Interviewer: The starting design is a 69-residue minibinder against a protein of the bacterial microcompartment family.

The target is: MATQAIGILETKGLIALVQGTDAMLKSANVEVAGPMTGVGSALVSVTIRGDVAAVKAAIETGADSASQHGEVVSAHVIARPHEDTETIIPHSQAAAKPAAKRSAK

The binder starts as: PPPADIDFSAPSGVVAPGKRGNAAAHRIEGDRIRLTFTIRRRLYEVDLPDDEESEREFRRFVREVLALN

Computed backbone of the complex, before any changes:
């Protein structure tokens, strides 16, 4: 399908993250994108994908649910993941840059 | 005492008895451990660093979540 939005939920403790993820999957048409990742100090995160509206709704619900079981460290929605192609160039800031790094199409 | 209740060297070191049989731990690249488990028919995968803190958190999760079913 078209480019999907990404949601990222990070909690302190795996239990909170699993509870938040379960709530996200039950409340919206999103899917888990890859494994949950721990980085130490009990910090764990999960990434979900779906339509931007679904991801936003899921992240809100998931963060709320997770907060009932532990601390939510962060919750983010990235409507258009553009992480490694180039520095993010806002459309409004591309005034003098009609040429993409490679053929845009 | 040392927190070595979980056998991370075994392919299926953590399984809730007689309930689901769907939790496992595997060593993966970069000295990390991948945990897999199923809750309500959803497969979860968690990549954790192979350190004491991560083992403690996984052990807590197993006891609190998988024991609760």
């Amino acid at each position: 399908m078209a480019t999907q939005a990404i949601g990222i939920l990070e909690t302190k403790g795996l239990i909170a993250l699993v509870q938040g993820t379960d709530a996200m999957l039950k409340s919206a048409n999103v899917e888990v994108a890859g494994p949950m990742t721990g980085v130490g100090s009990a910090l764990v995160s999960v990434t979900i994908r779906g339509d931007v509206a679904a991801v936003k709704a899921a992240i809100e619900t998931g963060a709320d649910s997770a907060s009932q079981h532990g601390e939510v460290v962060s919750a983010h929605v990235i409507a258009r993941p553009h992480e490694d192609t180039e520095t993010i160039i806002p459309h409004s800031q591309a005034a003098a840059k009609p040429a993409a790094k490679r053929s845009a199409k | 005492p040392p927190p070595a209740d979980i056998d991370f060297s075994a392919p299926s070191g953590v399984v809730a008895p007689g309930k689901r049989g769907n939790a496992a731990a595997h060593r993966i690249e970069g000295d990390r451990i991948r945990l897999t488990f199923t809750i309500r028919r959803r497969l979860y995968e968690v990549d954790l660093p192979d350190d004491e803190e991560s083992e403690r958190e996984f052990r807590r999760f197993v006891r609190e979540v998988l024991a609760l079913n």

How does it sit?

Designer: The structures and binding effects here all come from computation, not measurement. The binder's fourth strand pairs with a target strand, through backbone hydrogen bonds from binder E45 and D47 to target M36 and G38. Binder Y44 and V46 lie against target M36, while F61, on the binder's helix, meets a hydrophobic patch of target L14, I15 and V18.

Interviewer: Binder E53, on the helix, rests against target S41. Does E53Q reduce predicted affinity?

Designer: No, it leaves it about as is. Glutamine touches target S41 and A42, so the negative charge seems dispensable here. The start remains the running best, and only an improvement replaces it.

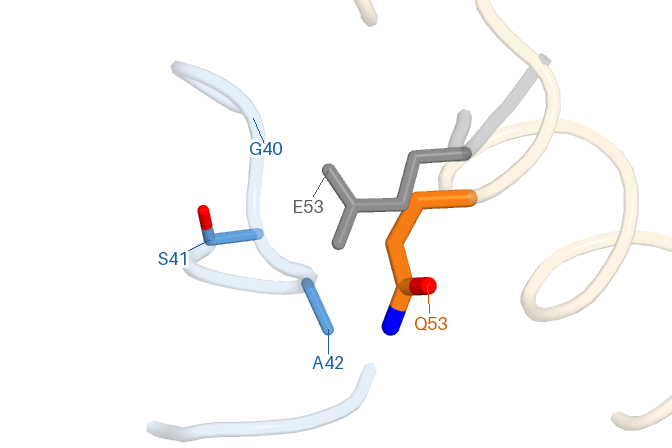
Binder E53Q near target G40, S41 and A42, with the old side chain gray, the new one orange and target residues blue. Dashes in these pictures mark polar contacts in a single prediction; the discussion ignores those that don't recur across predictions.

Interviewer: Binder R42, on the fourth strand, lies against target L25. Is R42A likely to strengthen binding?

Designer: No, it is predicted to be neutral. Alanine only grazes target L25, while binder R40 gains contact with target K26. The long side chain appears to add little.

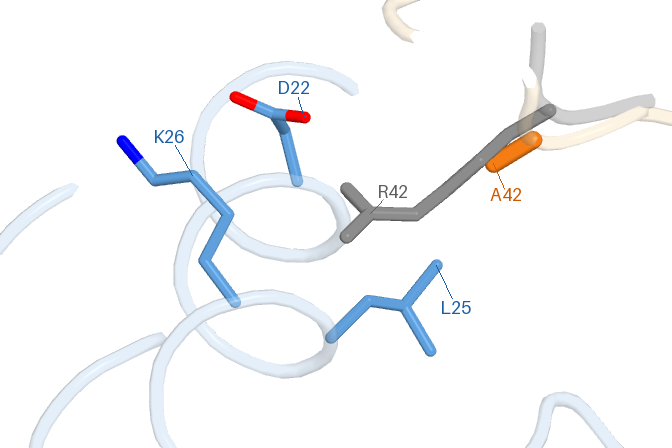
Binder R42A near target D22, L25 and K26.

Interviewer: Binder V15, on the first strand, has no lasting target contact, and E45 touches target P35 while pairing with M36. What's the binding outcome of V15R with E45I?

Designer: No meaningful predicted shift. The arginine finds no regular partner, and isoleucine keeps both contacts. Strand pairing uses the backbone, which probably explains the tolerance.

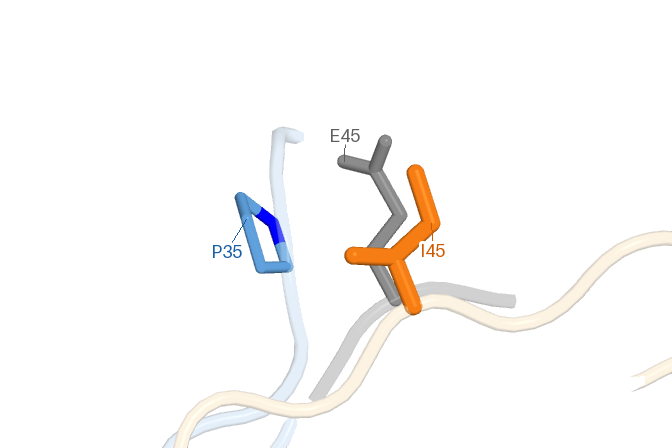
Binder E45I beside target P35.

Interviewer: Binder R40, in a loop, forms a salt bridge with target D22 but sits near the target's positive K26. Is R40Q enhancing, neutral or detrimental?

Designer: Neutral, as modelled. Glutamine hardly reaches either residue. Losing an attraction and a repulsion together may roughly cancel.

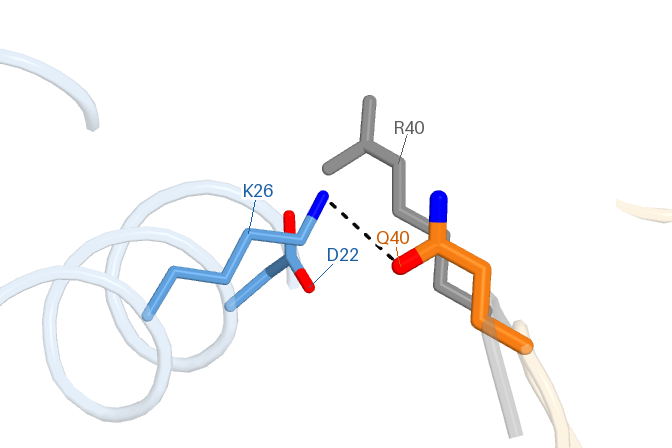
Binder R40Q near target D22 and K26, with the old binder laid onto the new pose.

Interviewer: Back to binder R42 and E53, which touch target L25 and S41 respectively. Does R42T with E53Q reduce affinity?

Designer: No, computed affinity stays about level. Each replacement keeps its predecessor's contact, again suggesting that neither charge matters much.

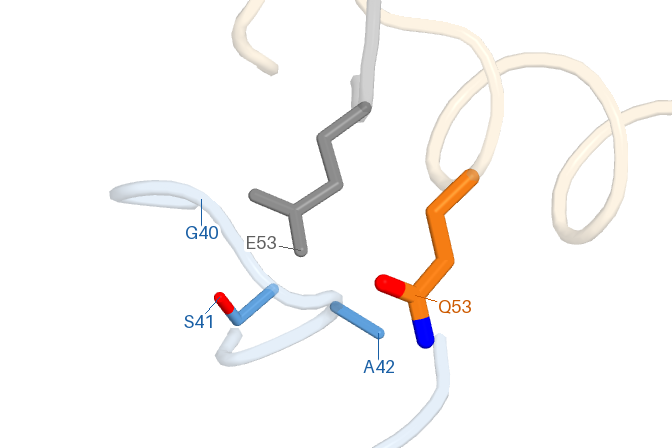
Binder E53Q beside target G40, S41 and A42.

Interviewer: Binder F37, on the third strand, lies against target V18, and E64, on the helix, against target I15. Is F37H with E64R likely to strengthen binding?

Designer: No, it is predicted to weaken it. This candidate cannot be placed reliably on the target, so its contacts are unknown. A more polar ring may suit target V18 poorly, but either mutation could be responsible.

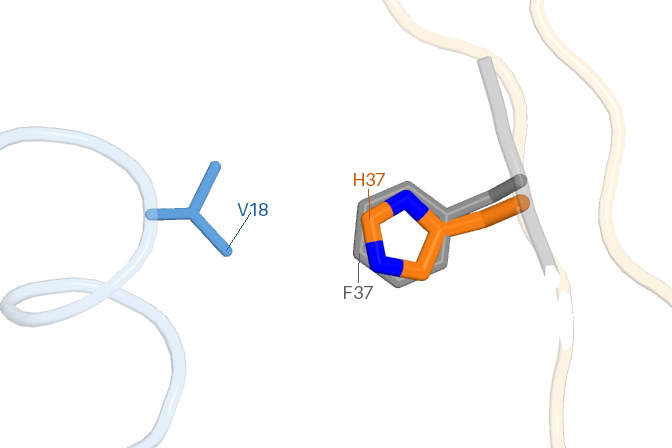
Binder F37H beside target V18.

Interviewer: What's the outcome of E64N alone, at that contact with target I15?

Designer: No meaningful shift in expected binding. The shorter asparagine just brushes target I15. Binder E57 also leaves target A42 for G13 and L14, hydrogen bonding to the L14 backbone. Either the I15 contact is minor or that rearrangement compensates.

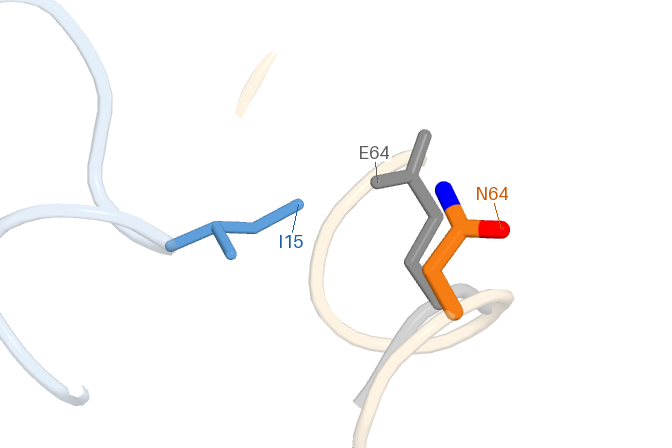
Binder E64N beside target I15.

Interviewer: How would you classify E53H, where the binder's glutamate touches target S41?

Designer: Neutral in the prediction. Histidine meets target A42 instead, and binder E57 loses its contact with that alanine. Glutamate, glutamine and histidine all fare alike, so this spot seems to accept varied polar side chains.

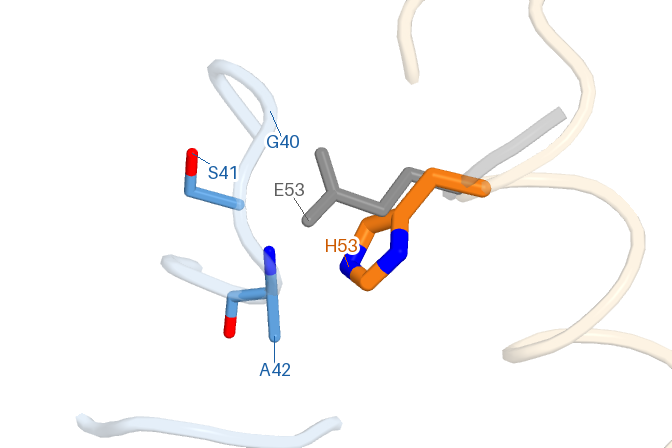
Binder E53H near target G40, S41 and A42.

Interviewer: Binder R32, on the third strand, hydrogen bonds to the backbone of target G38. Does R32L reduce affinity?

Designer: No, predicted affinity holds. Leucine makes no consistent target contact, while binder E57 again reaches target G13 and L14 and bonds to the L14 backbone. That may offset the lost bond. The start is still the running best.

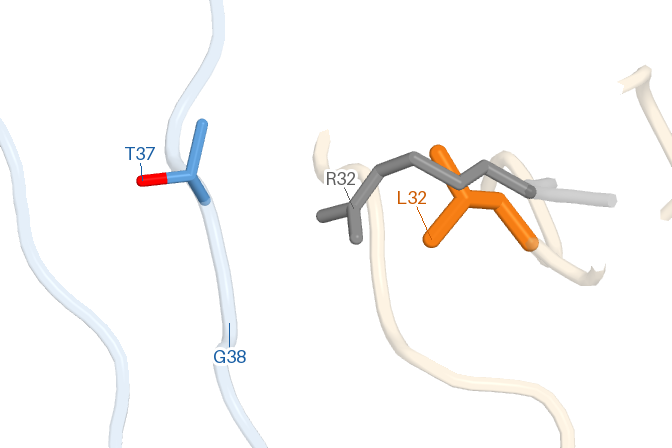
Binder R32L near target T37 and G38.

Interviewer: In that design, binder E57 sits on the helix against target A42. Is E57D likely to strengthen binding?

Designer: Yes, that is the prediction, and this candidate becomes the running best. Aspartate touches target G13 and A42 and hydrogen bonds to the L14 backbone. Binder D51 now touches target G40 and bonds to the S41 backbone, and binder E53 forms a salt bridge with target K12. Being one carbon shorter may let the carboxylate fit at the start of the target helix, where backbone NH groups are typically free.

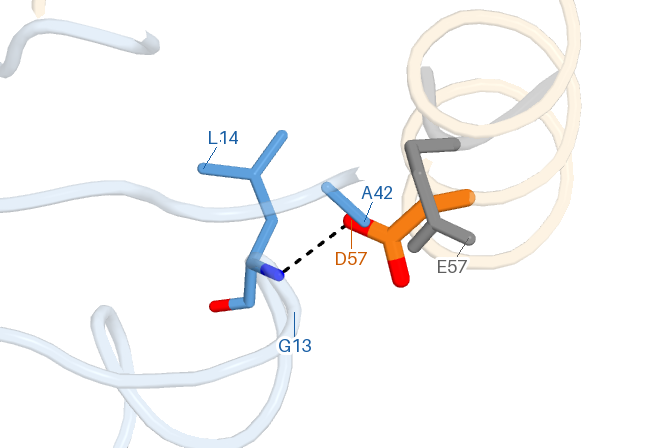
Binder E57D near target G13, L14 and A42.

Interviewer: With binder D57 now against target G13, L14 and A42, what's the outcome of D57Y?

Designer: A predicted reduction, so aspartate stays. Tyrosine touches target L14 and A42 and still bonds to the L14 backbone. However, binder P49 loses target G38, and binder D51 loses target G40 and S41. The bulky ring probably disturbs the neighboring fit, and that hydrogen bond alone seems insufficient.

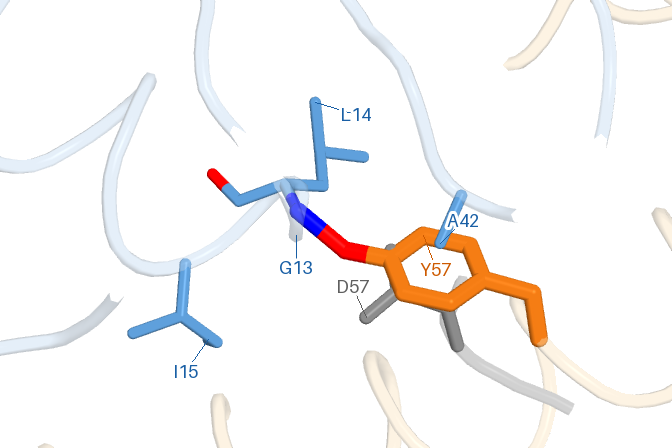
Binder D57Y near target G13, L14, I15 and A42.

Interviewer: Binder A23, on the second strand, has no regular target contact, and F58, on the helix, grazes target L14. Is A23R with F58I enhancing, neutral or detrimental?

Designer: Enhancing, as computed, and both join the running best. Arginine has no lasting target partner, and isoleucine still only grazes target L14. Binder D57 gains packing against that leucine, while binder P49 loses target V39 and binder D51 loses target G40 and S41. These contacts don't clearly explain the gain, and neither mutation can be credited alone.

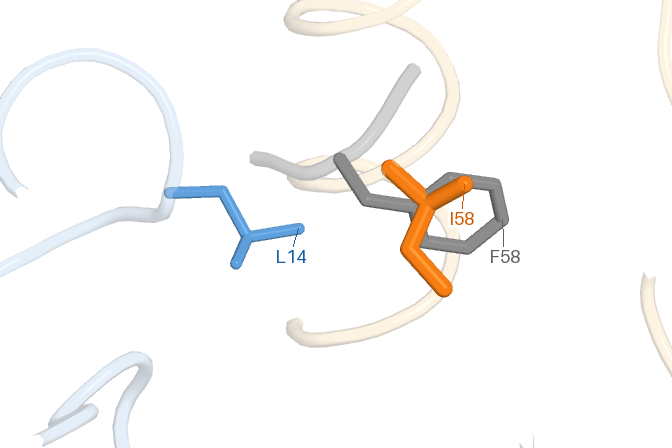
Binder F58I beside target L14, with the old binder laid onto the new pose.

Interviewer: Binder I39, on the third strand, brushes target V18, while E55, on the helix, has no consistent target contact. Does I39L with E55K reduce affinity?

Designer: No, it raises predicted affinity, and both mutations carry forward. Leucine still just brushes target V18, and lysine finds no regular partner. Binder P49 regains target V39, and binder Y44 loses target T21. The cause isn't evident from these contacts, nor is each mutation's share.

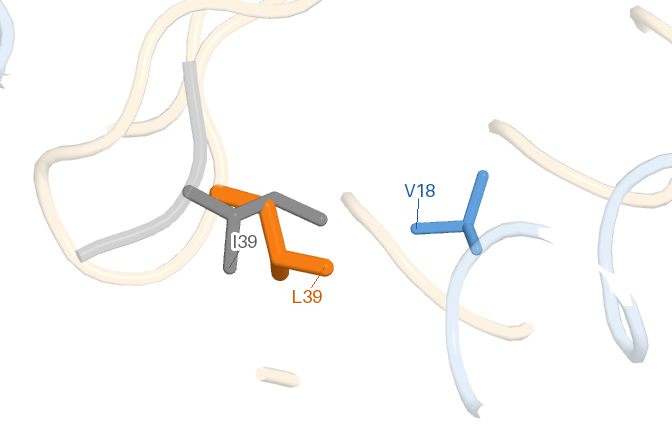
Binder I39L beside target V18, with the old binder laid onto the new pose.

Interviewer: Binder L35, on the third strand, scarcely reaches target L14, and binder E64 rests on target I15. Is L35F with E64V likely to strengthen binding?

Designer: No, it is expected to be neutral, so neither is kept. Phenylalanine settles against target L14 and valine against I15. The patch may already be covered well enough that extra hydrophobic surface adds little.

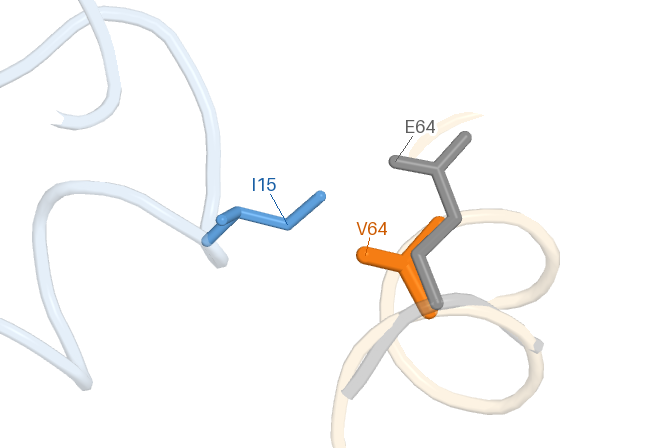
Binder E64V beside target I15.

Interviewer: Binder Y44, on the fourth strand, lies against target M36. What's the outcome of Y44K?

Designer: A large predicted reduction, so tyrosine stays. Lysine makes only glancing contact with target T21, L25 and M36, and binder R42 loses target L25. A flexible, charged side chain is probably a poor substitute for a broad ring on this mostly nonpolar surface.

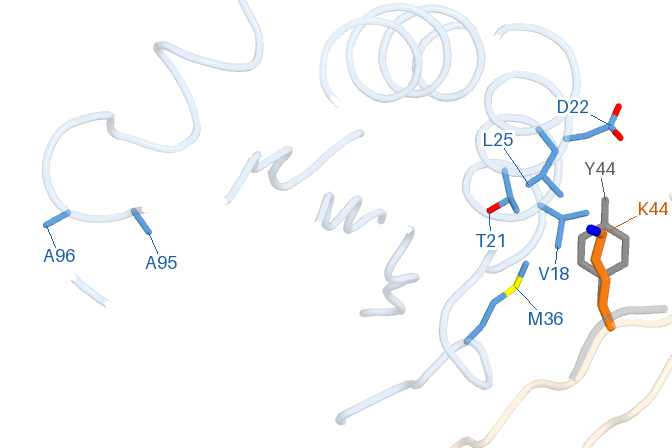
Binder Y44K near target V18, T21, D22, L25 and M36.

Interviewer: Binder E45 touches target P35 and pairs with M36, while binder F61 covers target L14, I15 and V18. How would you classify E45V with F61R?

Designer: Strongly detrimental in the prediction, and not kept. Valine preserves the strand contacts, but the binder shifts. Arginine touches target L14 and A42 and bonds to the A42 backbone, leaving I15 and V18. Binder E53 and D57 lose their hydrogen bonds to the target backbone, though binder Y44 regains target T21. Putting a charge on the hydrophobic patch is the likelier cause, but this candidate doesn't isolate it.

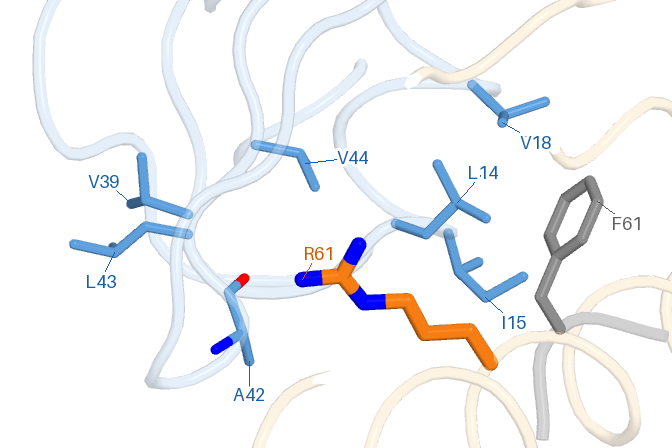
Binder F61R near target L14, I15, V18 and A42.

Interviewer: Take both binder rings, Y44 on target M36 and F61 on target L14, I15 and V18. Does Y44V with F61T reduce affinity?

Designer: Yes, it reduces predicted affinity. Valine keeps target M36, but threonine reaches only L14. Binder E64 loses target I15, and binder E53 loses its bond to target S41. Binder L39 gains target V18, T21 and D22, apparently without making up the loss. The smaller side chains probably cover too little, though their effects can't be separated.

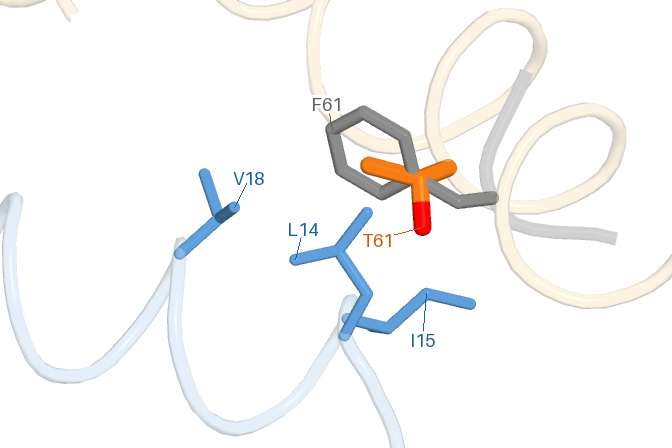
Binder F61T near target L14, I15 and V18.

Interviewer: Which candidate is best overall?

Designer: The one carrying A23R, I39L, E55K, E57D and F58I. It is predicted to bind far better than the start, with a confidently modelled interface.

Its sequence is: PPPADIDFSAPSGVVAPGKRGNRAAHRIEGDRIRLTFTLRRRLYEVDLPDDEESKRDIRRFVREVLALN

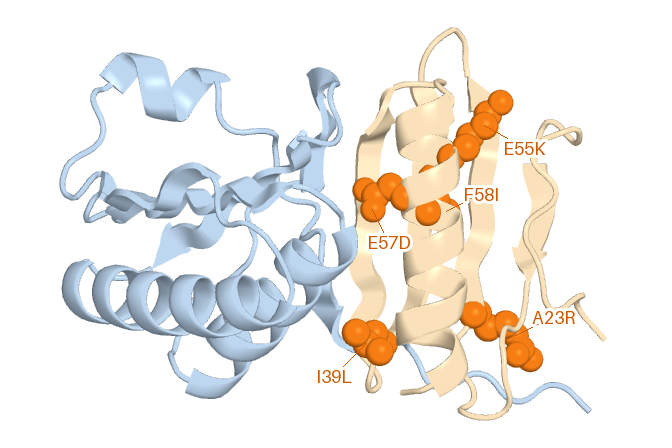
The whole final complex, with the target pale blue, the binder pale orange and side chains that differ from the start as orange spheres.

Interviewer: What does this target want from a binder?

Designer: The predictions favor a paired strand with hydrophobic cover beside it. Binder positions 45 and 47 supply backbone bonds to target M36 and G38. The best candidate keeps aromatic rings at binder 44, over target M36, at 61, over target L14, I15 and V18, and at 37, beside target V18. Only position 44 is isolated by a single mutation. At binder 57, short aspartate is favored over glutamate or tyrosine.

The pairs A23R with F58I and I39L with E55K also help predicted binding, for unclear reasons, while binder 32, 40, 42 and 53 tolerate the replacements tried. The predictions argue against a bulky ring at 57, and against trading the interface's aromatic rings for charged, more polar or smaller side chains.